Engineer: The target is the ClpS protease adaptor from Synechocystis: MATEVLNKPSNSTIRKHAPRYRVLLHNDDFNSMEHVVQTLIQTVAGMTQPQAVDIMMEAHVNGMSLVITCELEHAEFYCETLRSHGLSSTIEPDE

The starting minibinder is: MSEALKKKLAGMSKSFLQLMIKVLAEKIKKYDPGFNFDFGDIDNASHEELAILAEKLMEIYKKIMRALRRRRRRRRRRRRKKKKQ

Co-folded model of the target and the binder:
Amino acid sequence: MATEVLNKPSNSTIRKHAPRYRVLLHNDDFNSMEHVVQTLIQTVAGMTQPQAVDIMMEAHVNGMSLVITCELEHAEFYCETLRSHGLSSTIEPDE
Amino acid sequence: MSEALKKKLAGMSKSFLQLMIKVLAEKIKKYDPGFNFDFGDIDNASHEELAILAEKLMEIYKKIMRALRRRRRRRRRRRRKKKKQ
């Protein structure tokens, strides 16, 4: 099941310095804080434990947090993977 | 009822509580470089001591993060619009 990837192959977006997308984590009361942290670490390459805790805490306090900014294909992968572990995640263009 | 949050934190693994304490303290210092919170020897602290400490740091962190976000948003919109009162 794929997300909306229409922008990925299109020339309508900026090419080479490919547009960046923000992967967001939204607060939920359903998952334990430890699960959120562990999922972030195993999902995002290079994510450290301190980074994951900070992201989880920001979502807890402010309702959402930025996980990473990257190209659309990676953002869609991260978002889908986070959702597959039960977390609430979305992507949006980086502006 | 006031102890309910401590119980939730006490249900977390000791290693996770230690991680939270370290990360929260570093984040708070980033926004308040004079912050100096003596949390003692967390490697040897009891689970209950870690939970109490984590709770205190979470409250400080929440206040700082909400105040910073609120000020940034207000300055961007309100200042532009009604800088004069």

How does it sit?

Analyst: Its second and third helices cover a target helix bearing Val53, Met57 and Val61, beside acidic Asp54 and Glu58. The binder's first loop and Phe16 meet target Met33 and Glu34. Every structure and effect here is a computational prediction for the interface, not a measurement.

Engineer: The first trial is Tyr61Lys, in the binder's third helix. The tyrosine rests against target Met57 and Val61.

Analyst: It is computed to be unfavorable. Lysine forms salt bridges with target Asp54 and Glu58, but these apparently cannot replace the ring's hydrophobic contact.

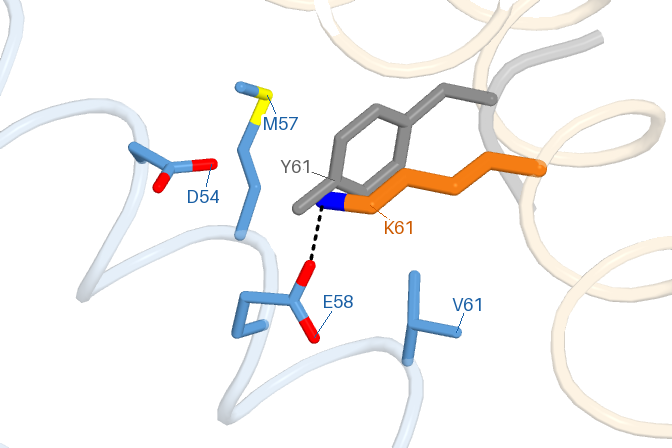
Tyr61Lys near target Asp54, Met57, Glu58 and Val61, with the old side chain gray, the new orange and target residues blue. Here and below, any dashes link polar atoms that lie close in one sampled model; the text counts only contacts that most of the models share.

Engineer: What about Leu19Ile, in the second helix, where leucine touches target Gln49 and Val53?

Analyst: The modelled interface is about as good. Isoleucine keeps those contacts and adds target Pro50, so a similarly sized aliphatic group seems tolerated. The baseline stays.

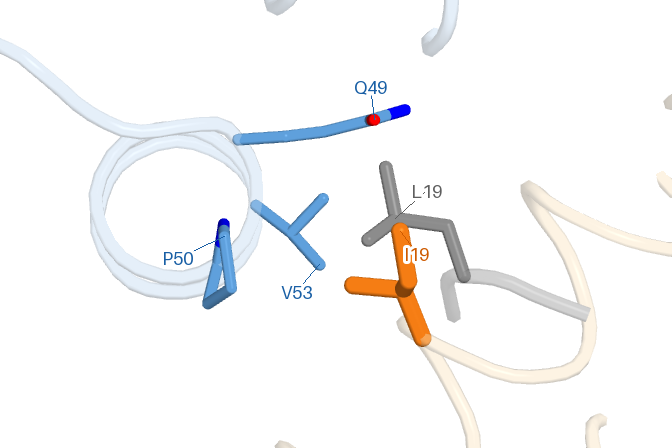
Leu19Ile beside target Gln49, Pro50 and Val53.

Engineer: Next, Phe16Lys with Arg69Ser. Phe16 lies against target Met33, Glu34 and Val37, while Arg69 grazes target Asn62.

Analyst: Predicted affinity hardly moves, so neither is kept. Lys16 trades Met33 contact for a salt bridge to Glu34, perhaps an even exchange. Ser69 makes no lasting contact.

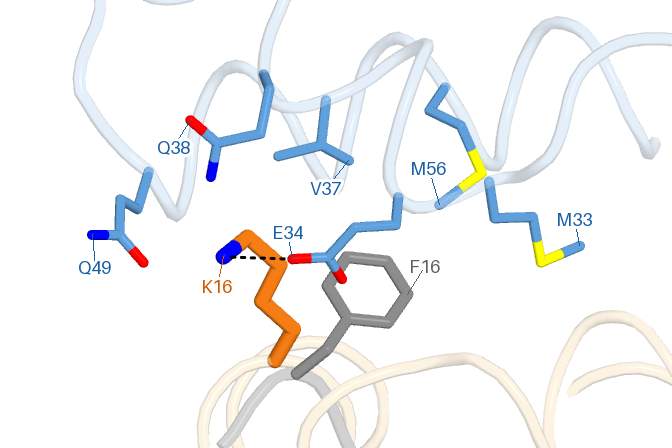
Phe16Lys near target Met33, Glu34 and Val37.

Engineer: And Phe16Leu alone, replacing that same ring?

Analyst: This is expected to enhance affinity and becomes the baseline. Leu16 touches target Glu34 and Gln49, and binder Lys8 gains a hydrogen bond to the target's Asp28 backbone. The smaller side chain may let its neighbors settle better.

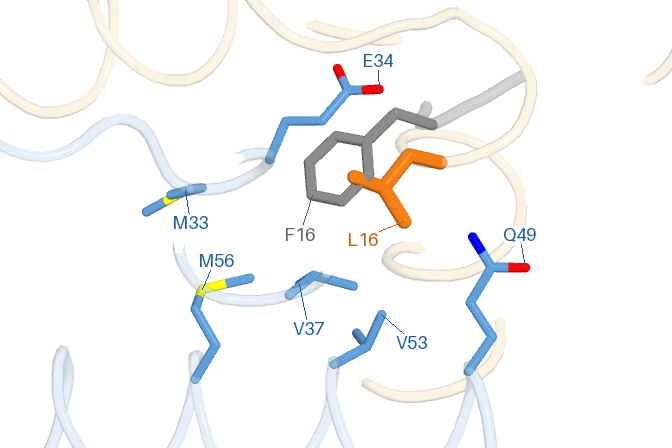
Phe16Leu among target Met33, Glu34, Val37 and Gln49.

Engineer: Now Leu5Phe with Lys27Arg. Leu5, in the first helix, touches target His60. Lys27, in the second, pairs with target Asp54 and Glu58.

Analyst: The modelled interface deteriorates sharply. Phe5 adds target Met33, and Arg27 keeps the salt bridges but loses the close fit against Glu58. Extra bulk at either position could be responsible.

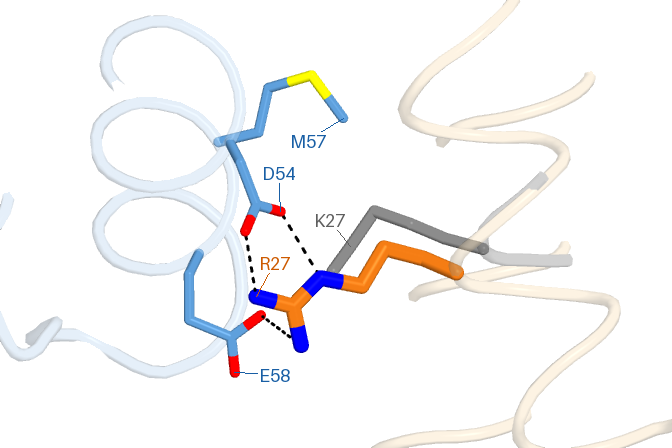
Lys27Arg beside target Asp54, Met57 and Glu58.

Engineer: Val23Thr with Tyr61Lys? Val23 contacts target Asp54 and Met57. Tyr61 now hydrogen-bonds to target Glu58 and leans on Val61.

Analyst: Together they are computed to be strongly unfavorable. Thr23 retains only Met57, and Lys61 only a salt bridge to Glu58. Losing nonpolar contact probably hurts, though threonine's share is unclear.

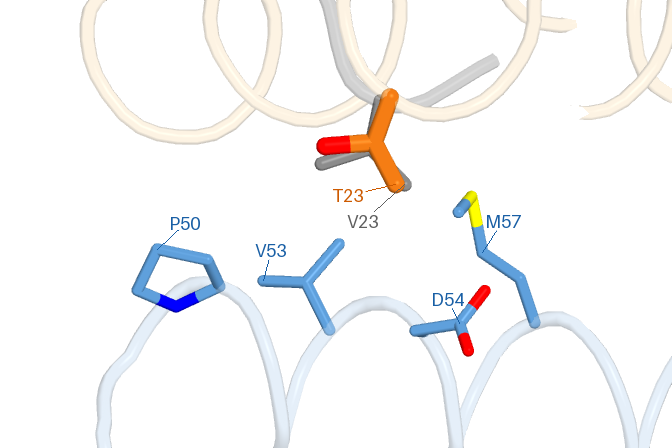
Val23Thr near target Val53, Asp54 and Met57.

Engineer: Then Lys8Gln with Lys27Trp. Lys8, in the first helix, hydrogen-bonds to the target backbone at Asp28 and Asn31 and touches Asp29 and Met33. Lys27 holds the acidic pair.

Analyst: Expect greatly reduced affinity. Gln8 shifts its bonds to the Asn31 and Met33 backbone, while Trp27 merely rests on Asp54. Both remove positive charge near target acids, a plausible cause.

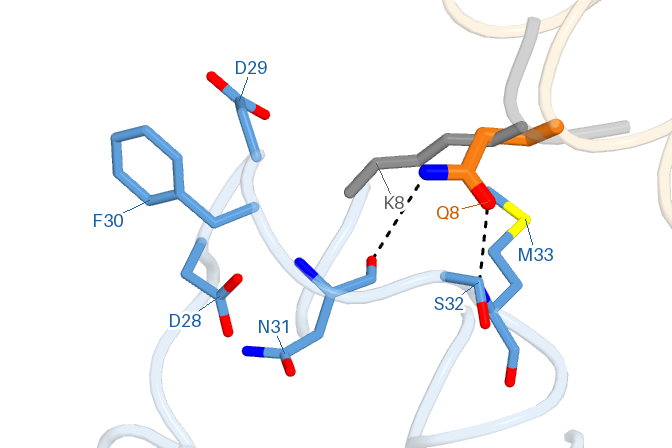
Lys8Gln at the target loop from Asp28 to Met33.

Engineer: How does Leu19Phe fare? Leu19 now touches target Gln49, Pro50 and Val53.

Analyst: It is computed to be highly unfavorable. The ring loses Gln49, and binder Val23 slips off target Asp54. Since isoleucine was tolerated, this spot probably lacks room for an aromatic.

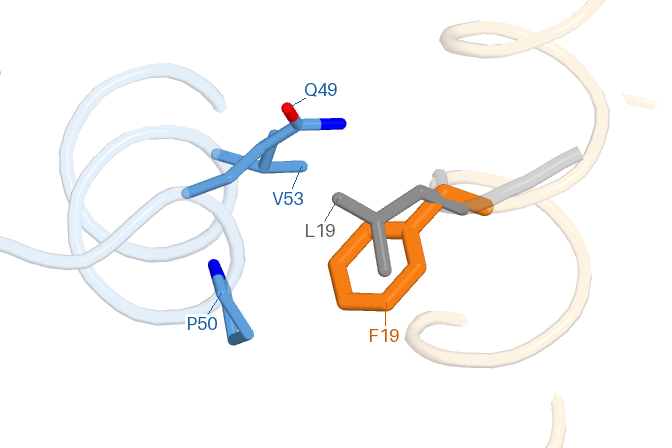
Leu19Phe beside target Gln49, Pro50 and Val53.

Engineer: Gly11Asn, in the first helix, where glycine only brushes target Glu34?

Analyst: The prediction is essentially unchanged, as is the baseline. Asparagine stays just as peripheral.

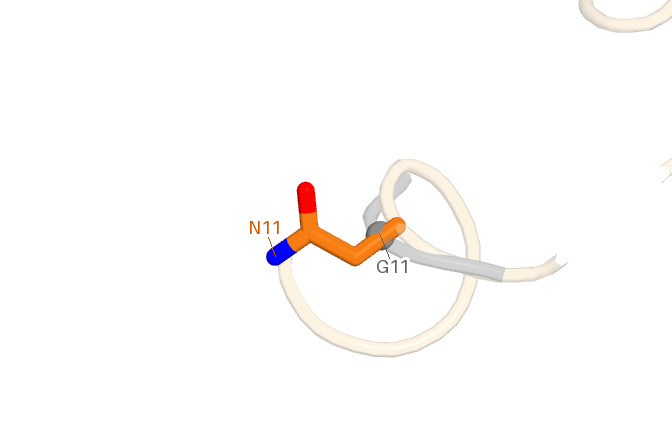
Gly11Asn, with no target residue near enough to draw.

Engineer: Consider Lys8Gln with Met12Lys. Lys8 grips the target loop, and Met12, in the binder's loop, touches target Met33.

Analyst: The pair is expected to reduce affinity substantially. Lys12 gains a salt bridge to target Glu34, but Gln8 keeps only Met33 contact. The lost backbone bonds may outweigh the gain.

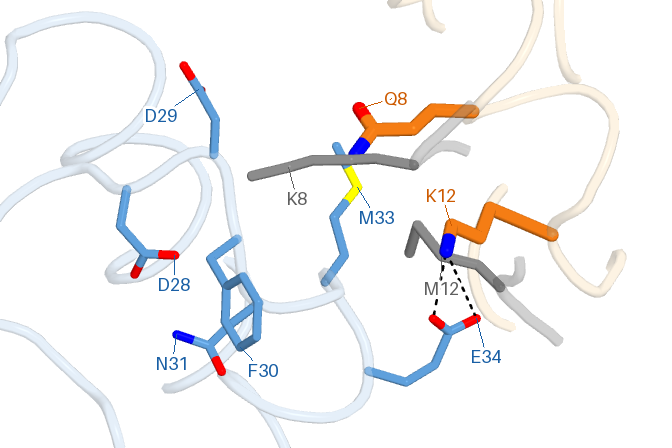
Lys8Gln and Met12Lys near target Asp28, Asn31, Met33 and Glu34.

Engineer: Tyr61Thr with Met65His? Both third-helix residues lie against target Val61, and the tyrosine also bonds to target Glu58.

Analyst: The modelled interface deteriorates. Both replacements only skim the target, suggesting that they leave Val61 poorly covered.

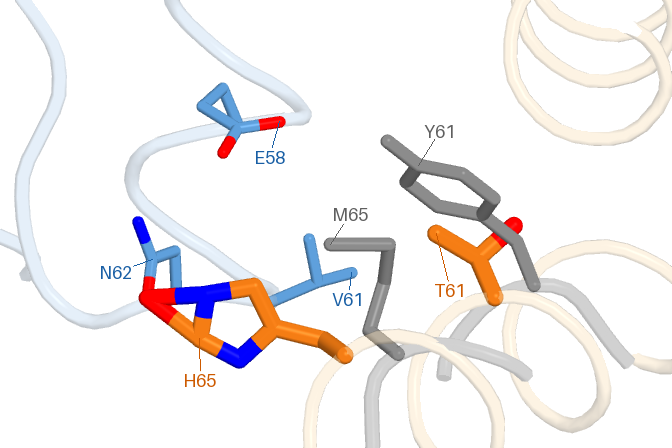
Tyr61Thr and Met65His near target Glu58, Val61 and Asn62.

Engineer: What of Lys8Ile alone, at the residue bonded to the target's Asp28 and Asn31 backbone?

Analyst: A large loss of affinity is predicted. Isoleucine touches target Met33 but its side chain cannot donate hydrogen bonds. This isolates position 8 and suggests that the lysine's amine matters.

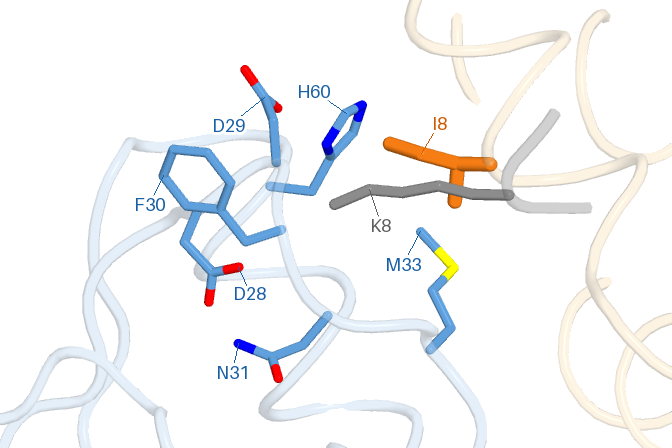
Lys8Ile near target Asp28, Asp29, Asn31 and Met33.

Engineer: Next come Leu16Asn and Lys27Phe. Leu16 meets target Glu34 and Gln49, and Lys27 bridges target Asp54 and Glu58.

Analyst: They are computed to be very unfavorable. No reliable binding pose emerges, so contacts cannot explain the result.

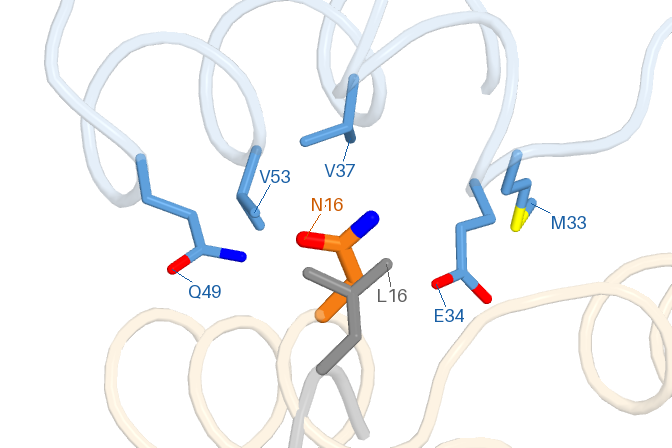
Leu16Asn, overlaid on the baseline pose, near target Met33, Glu34 and Gln49.

Engineer: Ser13Ala with Leu16Phe? Ser13 bonds to target Glu34 through its own backbone, and Leu16 sits by target Glu34 and Gln49.

Analyst: Affinity is expected to fall. Ala13 keeps the backbone bond. Phe16 returns to target Met33 and Val37, and binder Lys8 loses its Asp28 bond, consistent with the earlier preference for leucine.

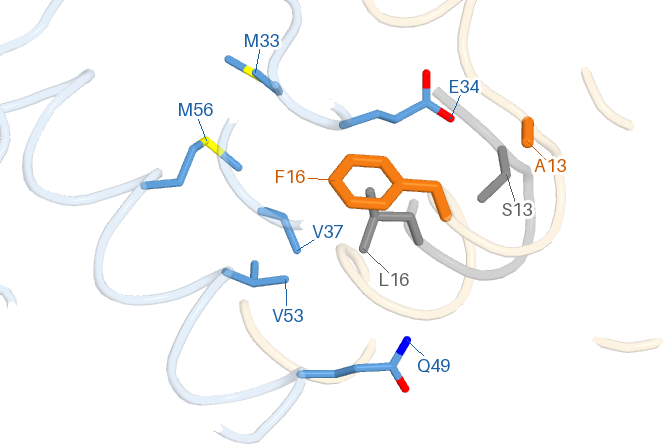
Ser13Ala and Leu16Phe near target Met33, Glu34, Val37 and Gln49.

Engineer: Lys8Arg with Tyr61His? Lys8 bonds to the target loop, while Tyr61 engages target Glu58 and Val61.

Analyst: The modelled interface deteriorates severely. Arg8 loses the backbone bonds despite keeping the charge, and His61 holds Glu58 but not Val61. Shape seems to matter, though the effects cannot be separated.

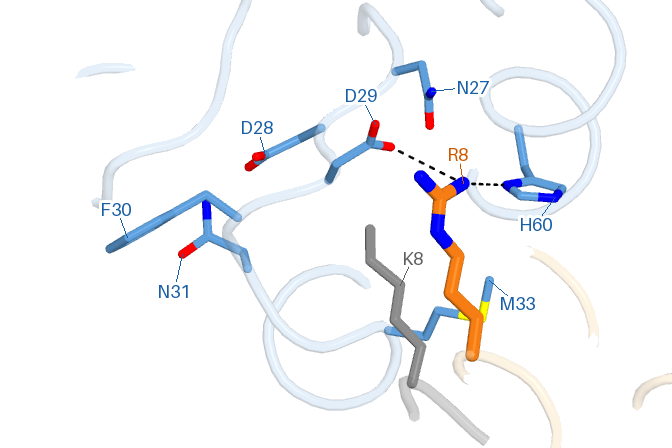
Lys8Arg near target Asp28, Asp29, Asn31 and Met33.

Engineer: And Lys27Asn with Tyr61Arg? Lys27 pairs with target Asp54 and Glu58, and Tyr61 spans target Glu58 and Val61.

Analyst: This is expected to reduce affinity greatly. Arg61 takes over the salt bridges but leaves Val61, while Asn27 only hydrogen-bonds to Asp54. Relocating the charge apparently cannot make up for the lost ring.

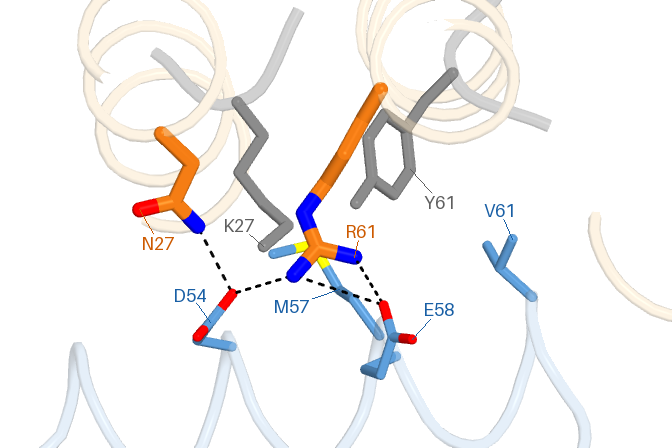
Lys27Asn and Tyr61Arg near target Asp54, Glu58 and Val61.

Engineer: Now Val23Met with His47Lys. Val23 touches target Asp54 and Met57, while His47, in the third helix, has no stable target contact.

Analyst: The modelled interface improves, and both mutations enter the baseline. Met23 extends across target Pro50, Val53, Asp54 and Met57, while Lys47 stays uninvolved. The longer, flexible methionine probably fills the surface better, although no trial isolates it.

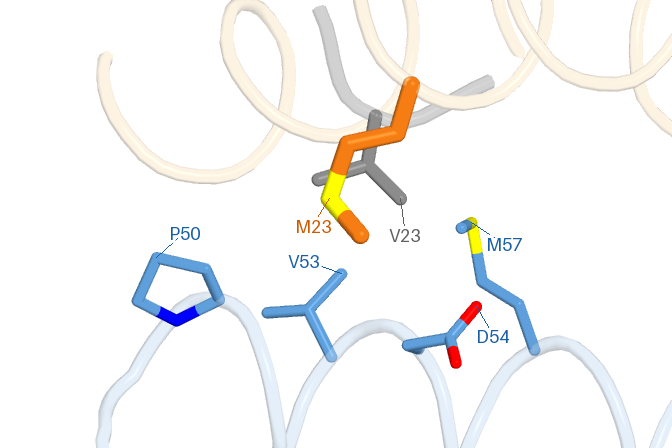
Val23Met against target Pro50, Val53, Asp54 and Met57.

Engineer: Arg69Gln, in the third helix? The arginine now hydrogen-bonds to target Asn62.

Analyst: It is computed to be roughly neutral and is not kept. Glutamine only grazes Asn62, so that bond at the rim seems dispensable.

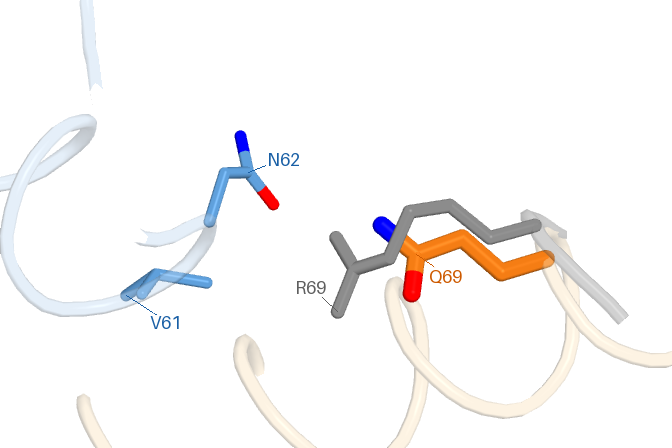
Arg69Gln near target Val61 and Asn62.

Engineer: Which design is best overall?

Analyst: The one carrying Phe16Leu, Val23Met and His47Lys. Its interface is confidently modelled and is predicted to be far better than the starting one.

Its sequence is: MSEALKKKLAGMSKSLLQLMIKMLAEKIKKYDPGFNFDFGDIDNASKEELAILAEKLMEIYKKIMRALRRRRRRRRRRRRKKKKQ

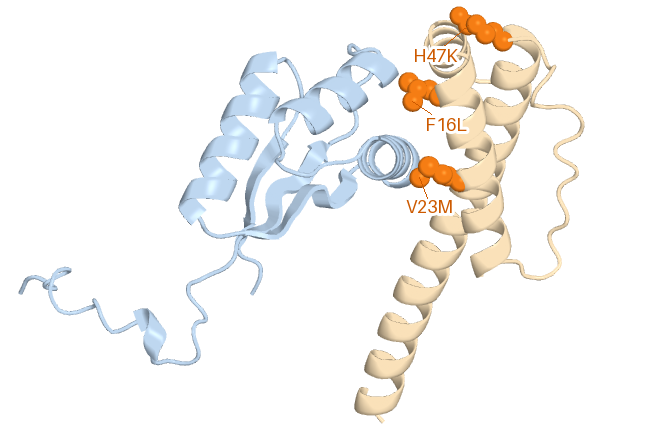
The final complex, with the target pale blue, the binder pale orange and the changed side chains as orange spheres.

Engineer: What does this target want from a binder?

Analyst: The predictions favor nonpolar cover for the target helix: a leucine-sized side chain at binder position 19, methionine at 23, and Met20, Leu24 and Met58 around target Met57. Leucine is preferred to phenylalanine at 16.

They also favor lysine at 8, bonding to the target's loop backbone, and tyrosine at 61, combining a hydrogen bond to target Glu58 with contact on Val61. Lysine at 27 suits target Asp54 and Glu58, though it was only ever changed alongside other mutations.

Binder positions 11 and 69 look tolerant. The predictions argue against an aromatic at 19, against replacing Lys8, and against trading Tyr61's ring for extra salt bridges.